The target was a DUF1311 domain-containing protein from Methylobacterium.

Target sequence: MMVLSARSLAMKQACLAVLMLWSTAAAAEVPTLCADAPNQIEGTLCAKRKLDDAEVGLAKVQDALQAKLDPNGRRNLDLAQKAWRRFRDLECQLETGYDAEHPDRNGSIMPMLIGECETAMTERRTHDLTDQLACPGGDMSCER

Starting nanobody (numbered sequentially, without an antibody scheme): EVQLVESGGGLVQAGGSLRLSCVASGINISNSWMAWYRQPPGNERDWVATINSDLTSYADSVKGRFTVSRDNAKNTLYLQMNSLEPEDTATYYCWDLFFRIWGQGTLVTVSS

Structure prediction before any mutation:
Amino acid sequence: MMVLSARSLAMKQACLAVLMLWSTAAAAEVPTLCADAPNQIEGTLCAKRKLDDAEVGLAKVQDALQAKLDPNGRRNLDLAQKAWRRFRDLECQLETGYDAEHPDRNGSIMPMLIGECETAMTERRTHDLTDQLACPGGDMSCER
Amino acid sequence: EVQLVESGGGLVQAGGSLRLSCVASGINISNSWMAWYRQPPGNERDWVATINSDLTSYADSVKGRFTVSRDNAKNTLYLQMNSLEPEDTATYYCWDLFFRIWGQGTLVTVSS
Repeated sequence: MMVLSARSLAMKQACLAVLMLWSTAAAAEVPTLCADAPNQIEGTLCAKRKLDDAEVGLAKVQDALQAKLDPNGRRNLDLAQKAWRRFRDLECQLETGYDAEHPDRNGSIMPMLIGECETAMTERRTHDLTDQLACPGGDMSCER
Repeated sequence: EVQLVESGGGLVQAGGSLRLSCVASGINISNSWMAWYRQPPGNERDWVATINSDLTSYADSVKGRFTVSRDNAKNTLYLQMNSLEPEDTATYYCWDLFFRIWGQGTLVTVSS
């Protein structure tokens, strides 16, 4: 549908198509799913990279929210985040079957599974805090 | 290029304390799940402690005496060992889950 509607504009936007190709050539290669990586080592590195990126994203939203909150709100956010991080780690241990008492005996796929679990939970937390950023605690003008 | 380097081992009297360090290079240990192990002379490697983000776990034999921690700014994992006993004599190793690598180890000797 979009390809068909672009045909009549293709002649006028040939330069834009060339620019888009150059833009995509400059983009870093990141697999959509780490399970699609060519081997487990690359899948694990993919999962670690995505987790690190998710943590950066969460940190940015947390900083923005802290800047808008009063001292009570900042204290509550700190406490909630500490509790949430412990929950995330425990939940990912449960979901993956990770044995914390024998870390070296977990299967070779375990690092990727943990990284993916932690990333998913971190991205969900970022979304929740982004909603809070739109309606900081105590803002009576917010509908939610 | 990628390595974990333990240090801080040595000879200590029973009841004493030591702090071990594990400095990572070529990798970032932030958000990594890491562990300490030890290998007593002539024995297999035993699990000591695990740290993930904020959650720590300890072997029963070291609970209350040992504390694992991490300084992300220094890319360093620590093991604080208090109330040392002769049975704690071992080579101590750090291990990283994501990179599945070991350090070279640091020897701790606890004398009576």

All structures and changes in binding described here were computed, not measured.

## Trial 1

Looked at F98V with F99L. Predicted call: reduced binding, so the starting design stayed the running best. In CDR3, binder F98 had rested against target T44, K48, P111 and G115, whereas valine reached only T44. Binder L99 only grazed target L45, where phenylalanine had packed. The smaller side chains probably covered this surface less well.

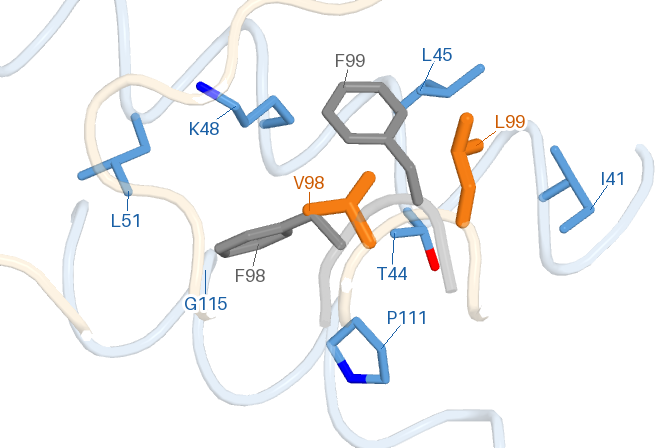
F98V and F99L near target T44, L45, K48 and P111, with old side chains gray, new ones orange and target residues blue. Here and below, any dashes link polar atoms that lie close in one sampled model; only those that persist from model to model count as bonds in the text.

## Trial 2

L55P with L97K was worth a look, because it greatly impaired predicted binding. The binder's L55 had packed against target D89 and L90, and its L97 against target Y98 and P111. The mutant could not be placed reliably and was dropped. Proline may have distorted CDR2, or lysine may have put a charge against nonpolar rings.

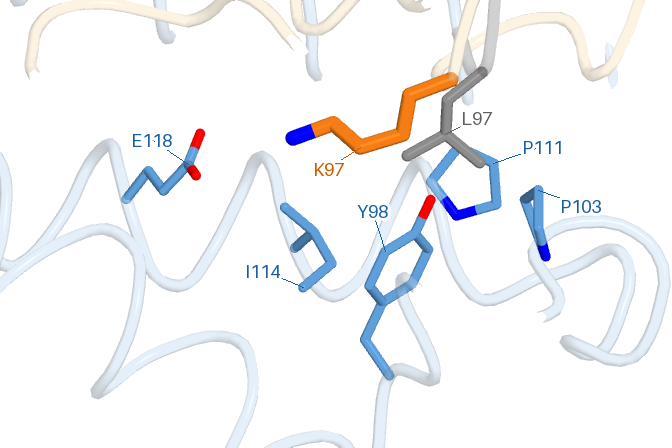
L97K near target Y98, P111 and I114.

## Trial 3

W33Y with T50I was evaluated for its effect on binding, and the computed call was strongly unfavorable. Binder Y33 still reached target Q93 and Y98 but lost tryptophan's contacts with D89, I114 and E118. Binder I50 traded threonine's hydrogen bond to the target A100 backbone for packing against target P103, and binder Y37 lost contacts nearby. Either mutation could have been responsible, and the pair was discarded.

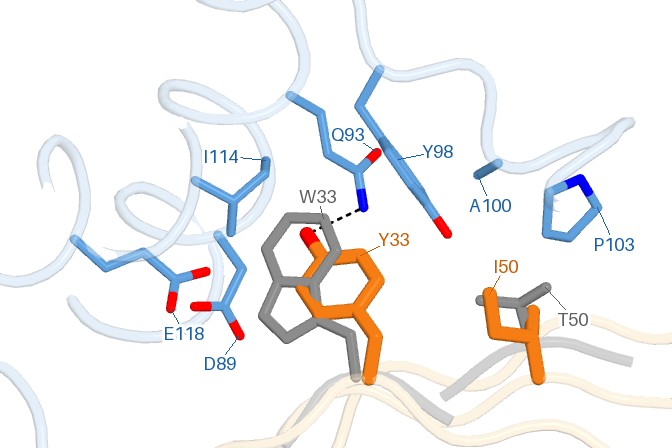
W33Y and T50I near target Q93, Y98, A100 and E118.

## Trial 4

Carrying N52V and S53W, the modelled complex appeared far less stable than the running best. Binder N52 had hydrogen-bonded to target Q93, and the binder S53 backbone to target D89. No dependable structure emerged, so crowding by tryptophan was only a possible explanation. Neither mutation was kept.

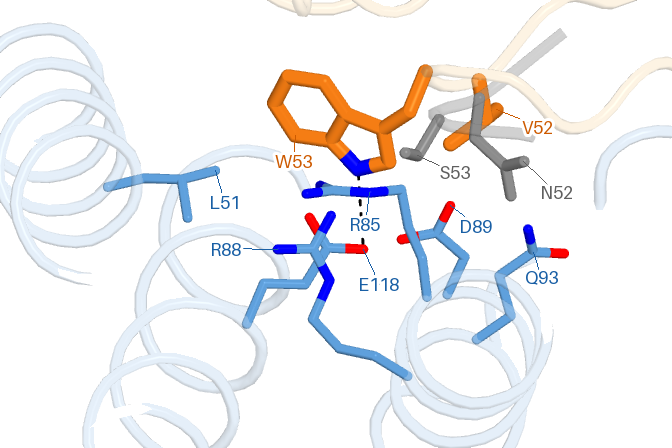
N52V and S53W near target R85, R88, D89 and Q93.

## Trial 5

Looked at S32T with T50N. Predicted call: greatly reduced binding, and the pair was dropped. Binder T32 gained packing against target K48, but binder N50 lost the hydrogen bond to the target A100 backbone. Isoleucine had lost it too, suggesting that threonine's hydroxyl was well placed, although neither replacement was tested alone.

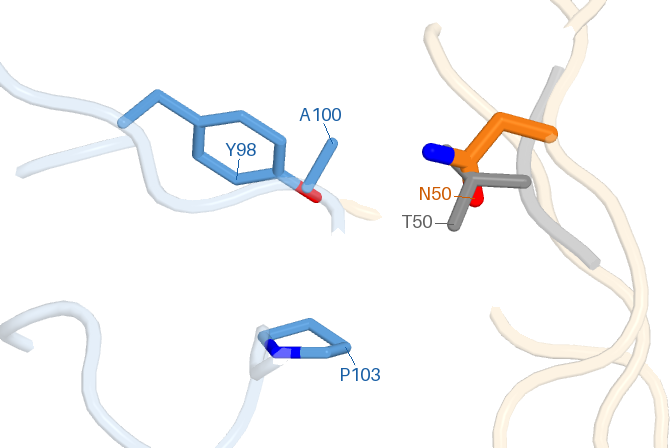
T50N near target Y98, A100 and P103.

## Trial 6

F98I with R100Y merited a look, as it sharply impaired modelled binding. Binder I98, like valine earlier, retained only target T44. At binder position 100, tyrosine met target G107 and S108 in place of P111. The binder's CDR1 also lost hydrogen bonds to target K48 and D52. The new contacts apparently did not repay the losses, and the pair was set aside.

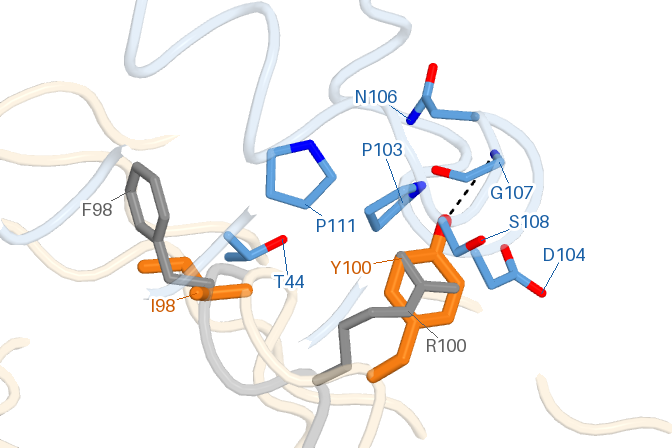
F98I and R100Y near target T44, G107, S108 and P111.

## Trial 7

N52Y with F99R was evaluated, and the predicted effect on binding was strongly unfavorable. The mutations replaced the binder's N52, which had hydrogen-bonded to target Q93, and its F99, which had covered target L45. Arginine plausibly suited that leucine poorly, but the mutant's placement was too uncertain for contacts to explain the result. The running best stood.

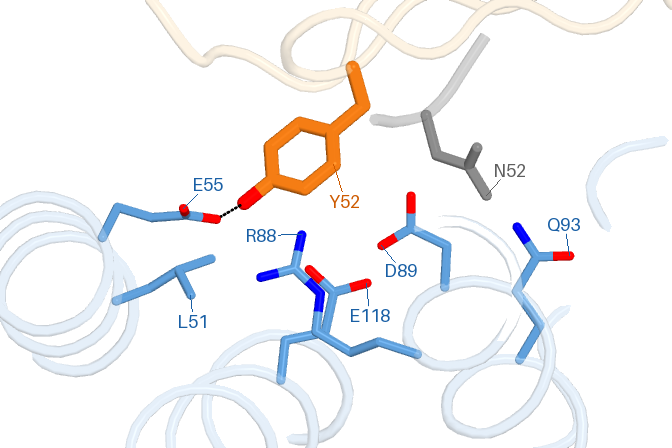
N52Y near target D89, Q93 and E118.

## Trial 8

Carrying S53R and F99V, the computed complex appeared much less stable than the running best. Binder R53 formed a salt bridge with target E55 but also sat close to target R85 and R88, where repulsion may have offset the gain. Binder V99 made no lasting contact with the target. Both mutations were dropped.

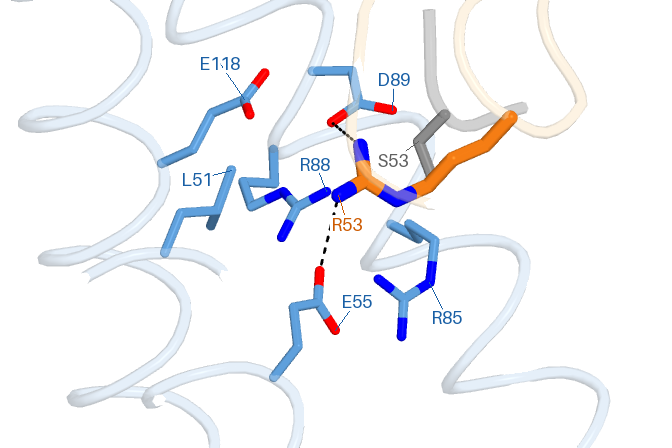
S53R near target E55, R85 and R88.

## Trial 9

Looked at F98Q with R100S. Predicted call: greatly reduced binding, leaving the starting design in place. Binder F98 and R100 had both leaned on target P111. The mutant gave no trustworthy arrangement to inspect, but losing the phenylalanine ring was again a plausible cost.

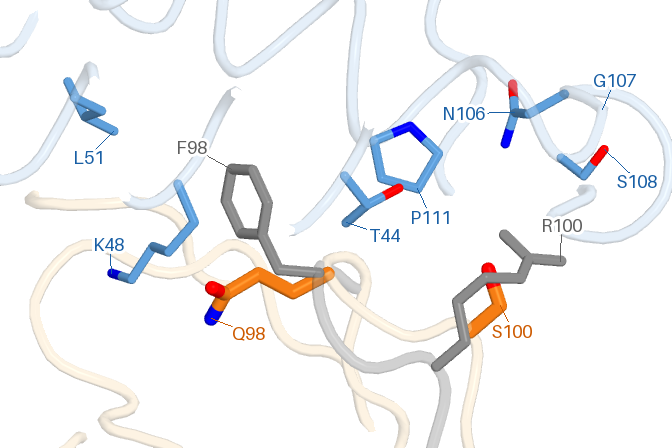
F98Q and R100S near target T44, K48 and P111.

## Trial 10

W33Y with S57Y was worth a look, because it improved predicted binding, and the pair entered the running best. Binder S57 had only brushed target A100, while tyrosine packed against it and hydrogen-bonded to target Q93. This time binder Y33 retained target Y98, I114 and E118, including the hydrogen bond to E118. The longer reach of binder Y57 may have helped, but neither mutation was isolated. The result did show that W33Y could be accommodated despite trial 3.

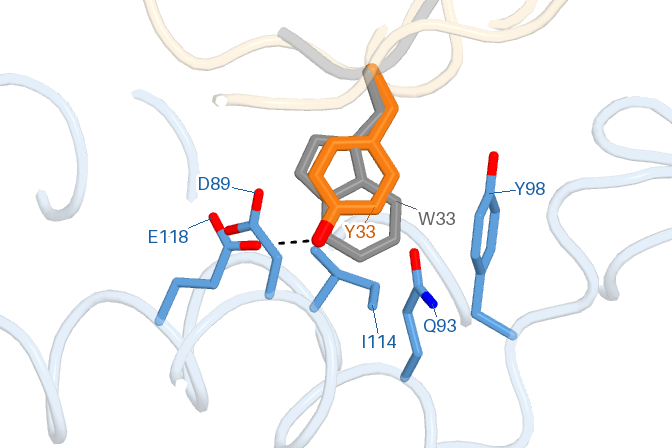
W33Y near target Y98, I114 and E118.

## Trial 11

N28F with F99Y was evaluated for its effect on binding, and the computed call was neutral, so neither was adopted. Binder F28 only skimmed target K48, and the backbone hydrogen bond there was lost. Binder Y99 packed against target L45 as phenylalanine had, suggesting that either ring could serve.

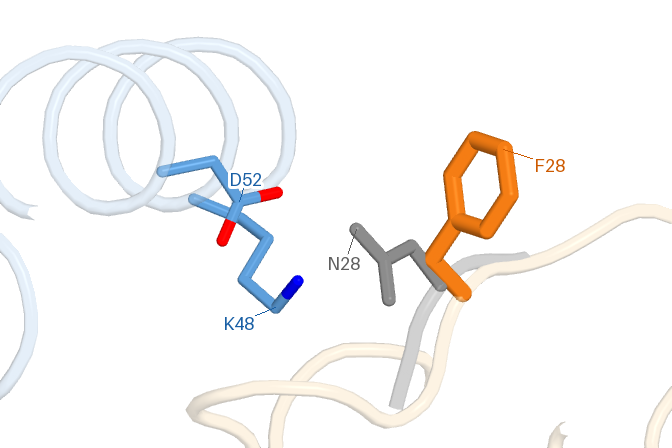
N28F near target K48 and D52.

## Trial 12

Carrying S53K and L55Q, the modelled complex appeared less stable than the running best. Binder K53 made salt bridges with target E55, D89 and E118 but approached the positive target R88. Binder Q55 kept target L90 while losing R86 and D89, and CDR1 lost hydrogen bonds to target K48 and D52. These costs seemed to outweigh the salt bridges, and the pair was discarded.

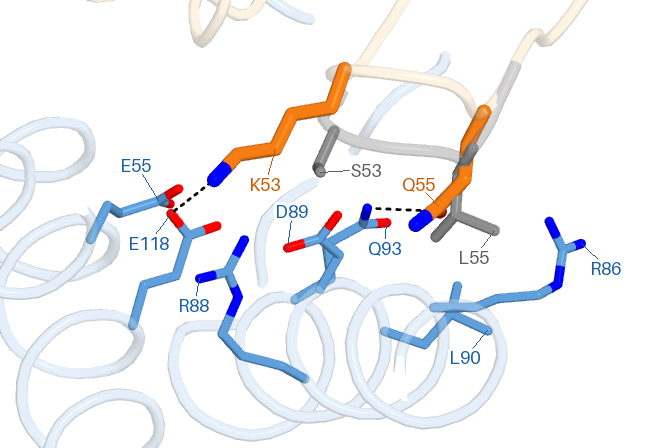
S53K and L55Q near target E55, R88, D89, L90 and E118.

## Trial 13

Looked at N52A with S53T. Predicted call: enhanced binding, and both joined the running best. Binder T53 kept the backbone hydrogen bond to target D89, added side-chain hydrogen bonds to target R88 and D89, and packed against target E118. Binder A52 lay against target D89 and gave up asparagine's bond to target Q93, which binder Y33 took over. A small, uncharged side chain with a hydroxyl probably suited this patch of mixed charges, though the gain belonged to the pair.

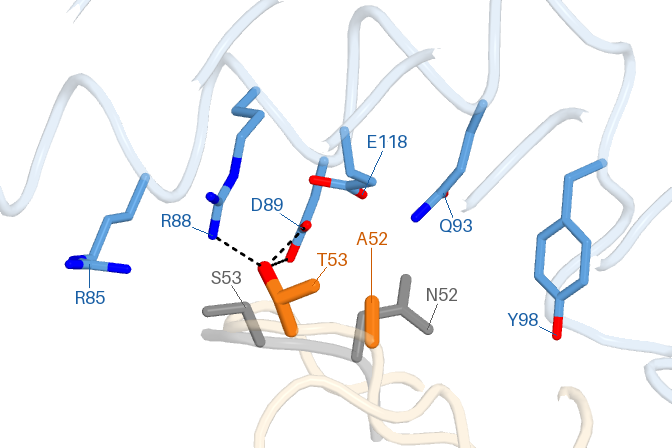
N52A and S53T near target R88, D89, Q93 and E118.

## Trial 14

S30Y with Y57D merited a look, as it severely impaired computed binding. Binder Y30 preserved the backbone hydrogen bond to target K48, but binder D57 lost tyrosine's hold on target Q93 and A100. Binder Y33 also lost its bond to target Q93. The short, charged aspartate seemed the likelier cause, and neither mutation was kept.

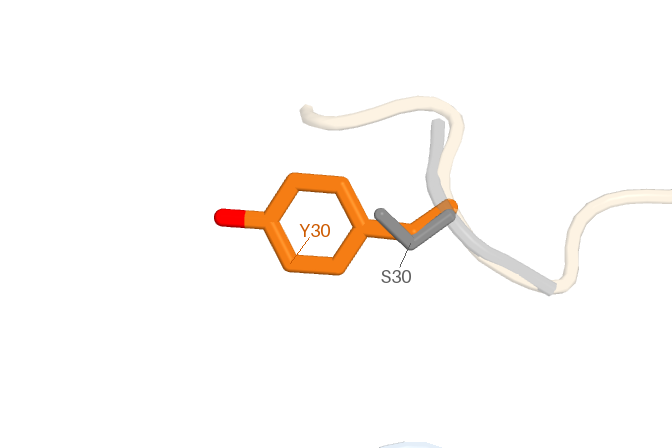
S30Y, with no target residue near enough to be drawn.

## Trial 15

A52L with L97I was evaluated, and the predicted effect on binding was neutral. Binder L52 packed against target D89 and Q93, while binder Y33 lost contact with Q93, perhaps an even exchange. Binder I97 met target Y98 and P111 just as leucine had. The running best was unchanged.

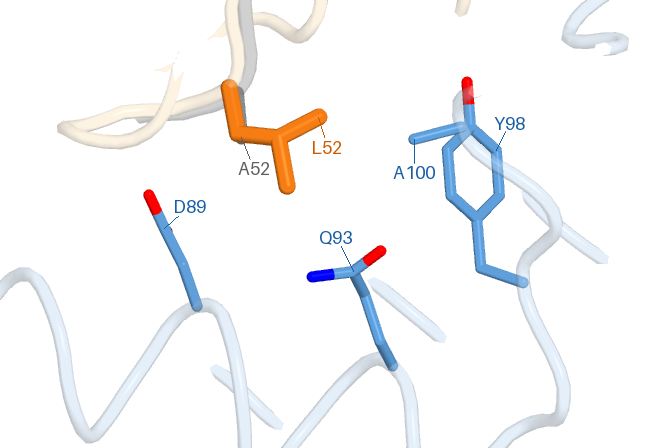
A52L near target D89, Q93, Y98 and A100.

## Overall best

The best design came from trial 13 and carried W33Y, N52A, S53T and S57Y. It was predicted to bind far better than the start, with a confidently modelled interface.

Final sequence: EVQLVESGGGLVQAGGSLRLSCVASGINISNSYMAWYRQPPGNERDWVATIATDLTYYADSVKGRFTVSRDNAKNTLYLQMNSLEPEDTATYYCWDLFFRIWGQGTLVTVSS

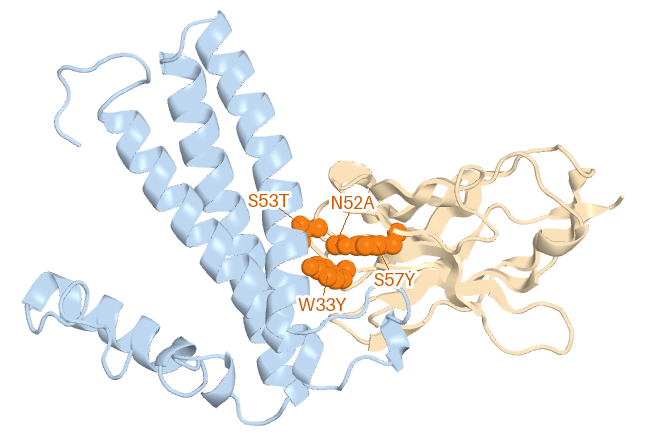
The whole final complex, with the target pale blue, the binder pale orange and the side chains changed from the start as orange spheres.

## What the predictions favored

Because mutations came in pairs, preferences at single positions were inferred. Around target R88, D89 and E118, the predictions favored a small hydrogen-bonding side chain, threonine, at binder position 53, with alanine or leucine at 52 and leucine at 55. Tyrosines at binder 33 and 57 combined ring packing with hydrogen bonds to target Q93, and binder T50 reached the target A100 backbone.

In CDR3, they favored nonpolar packing: leucine or isoleucine at 97 against target Y98 and P111, phenylalanine at 98 across target T44, K48, P111 and G115, and an aromatic ring at 99 on target L45. Binder N31, Y37, W47, D54 and W95 also lined the interface but were never varied.

The changes to avoid in the binder, judging by the pairs predicted to bind worse, were bulky or positive residues at 53, loss of the ring at 57, 98 or 99, lysine at 97, and replacement of T50 or L55.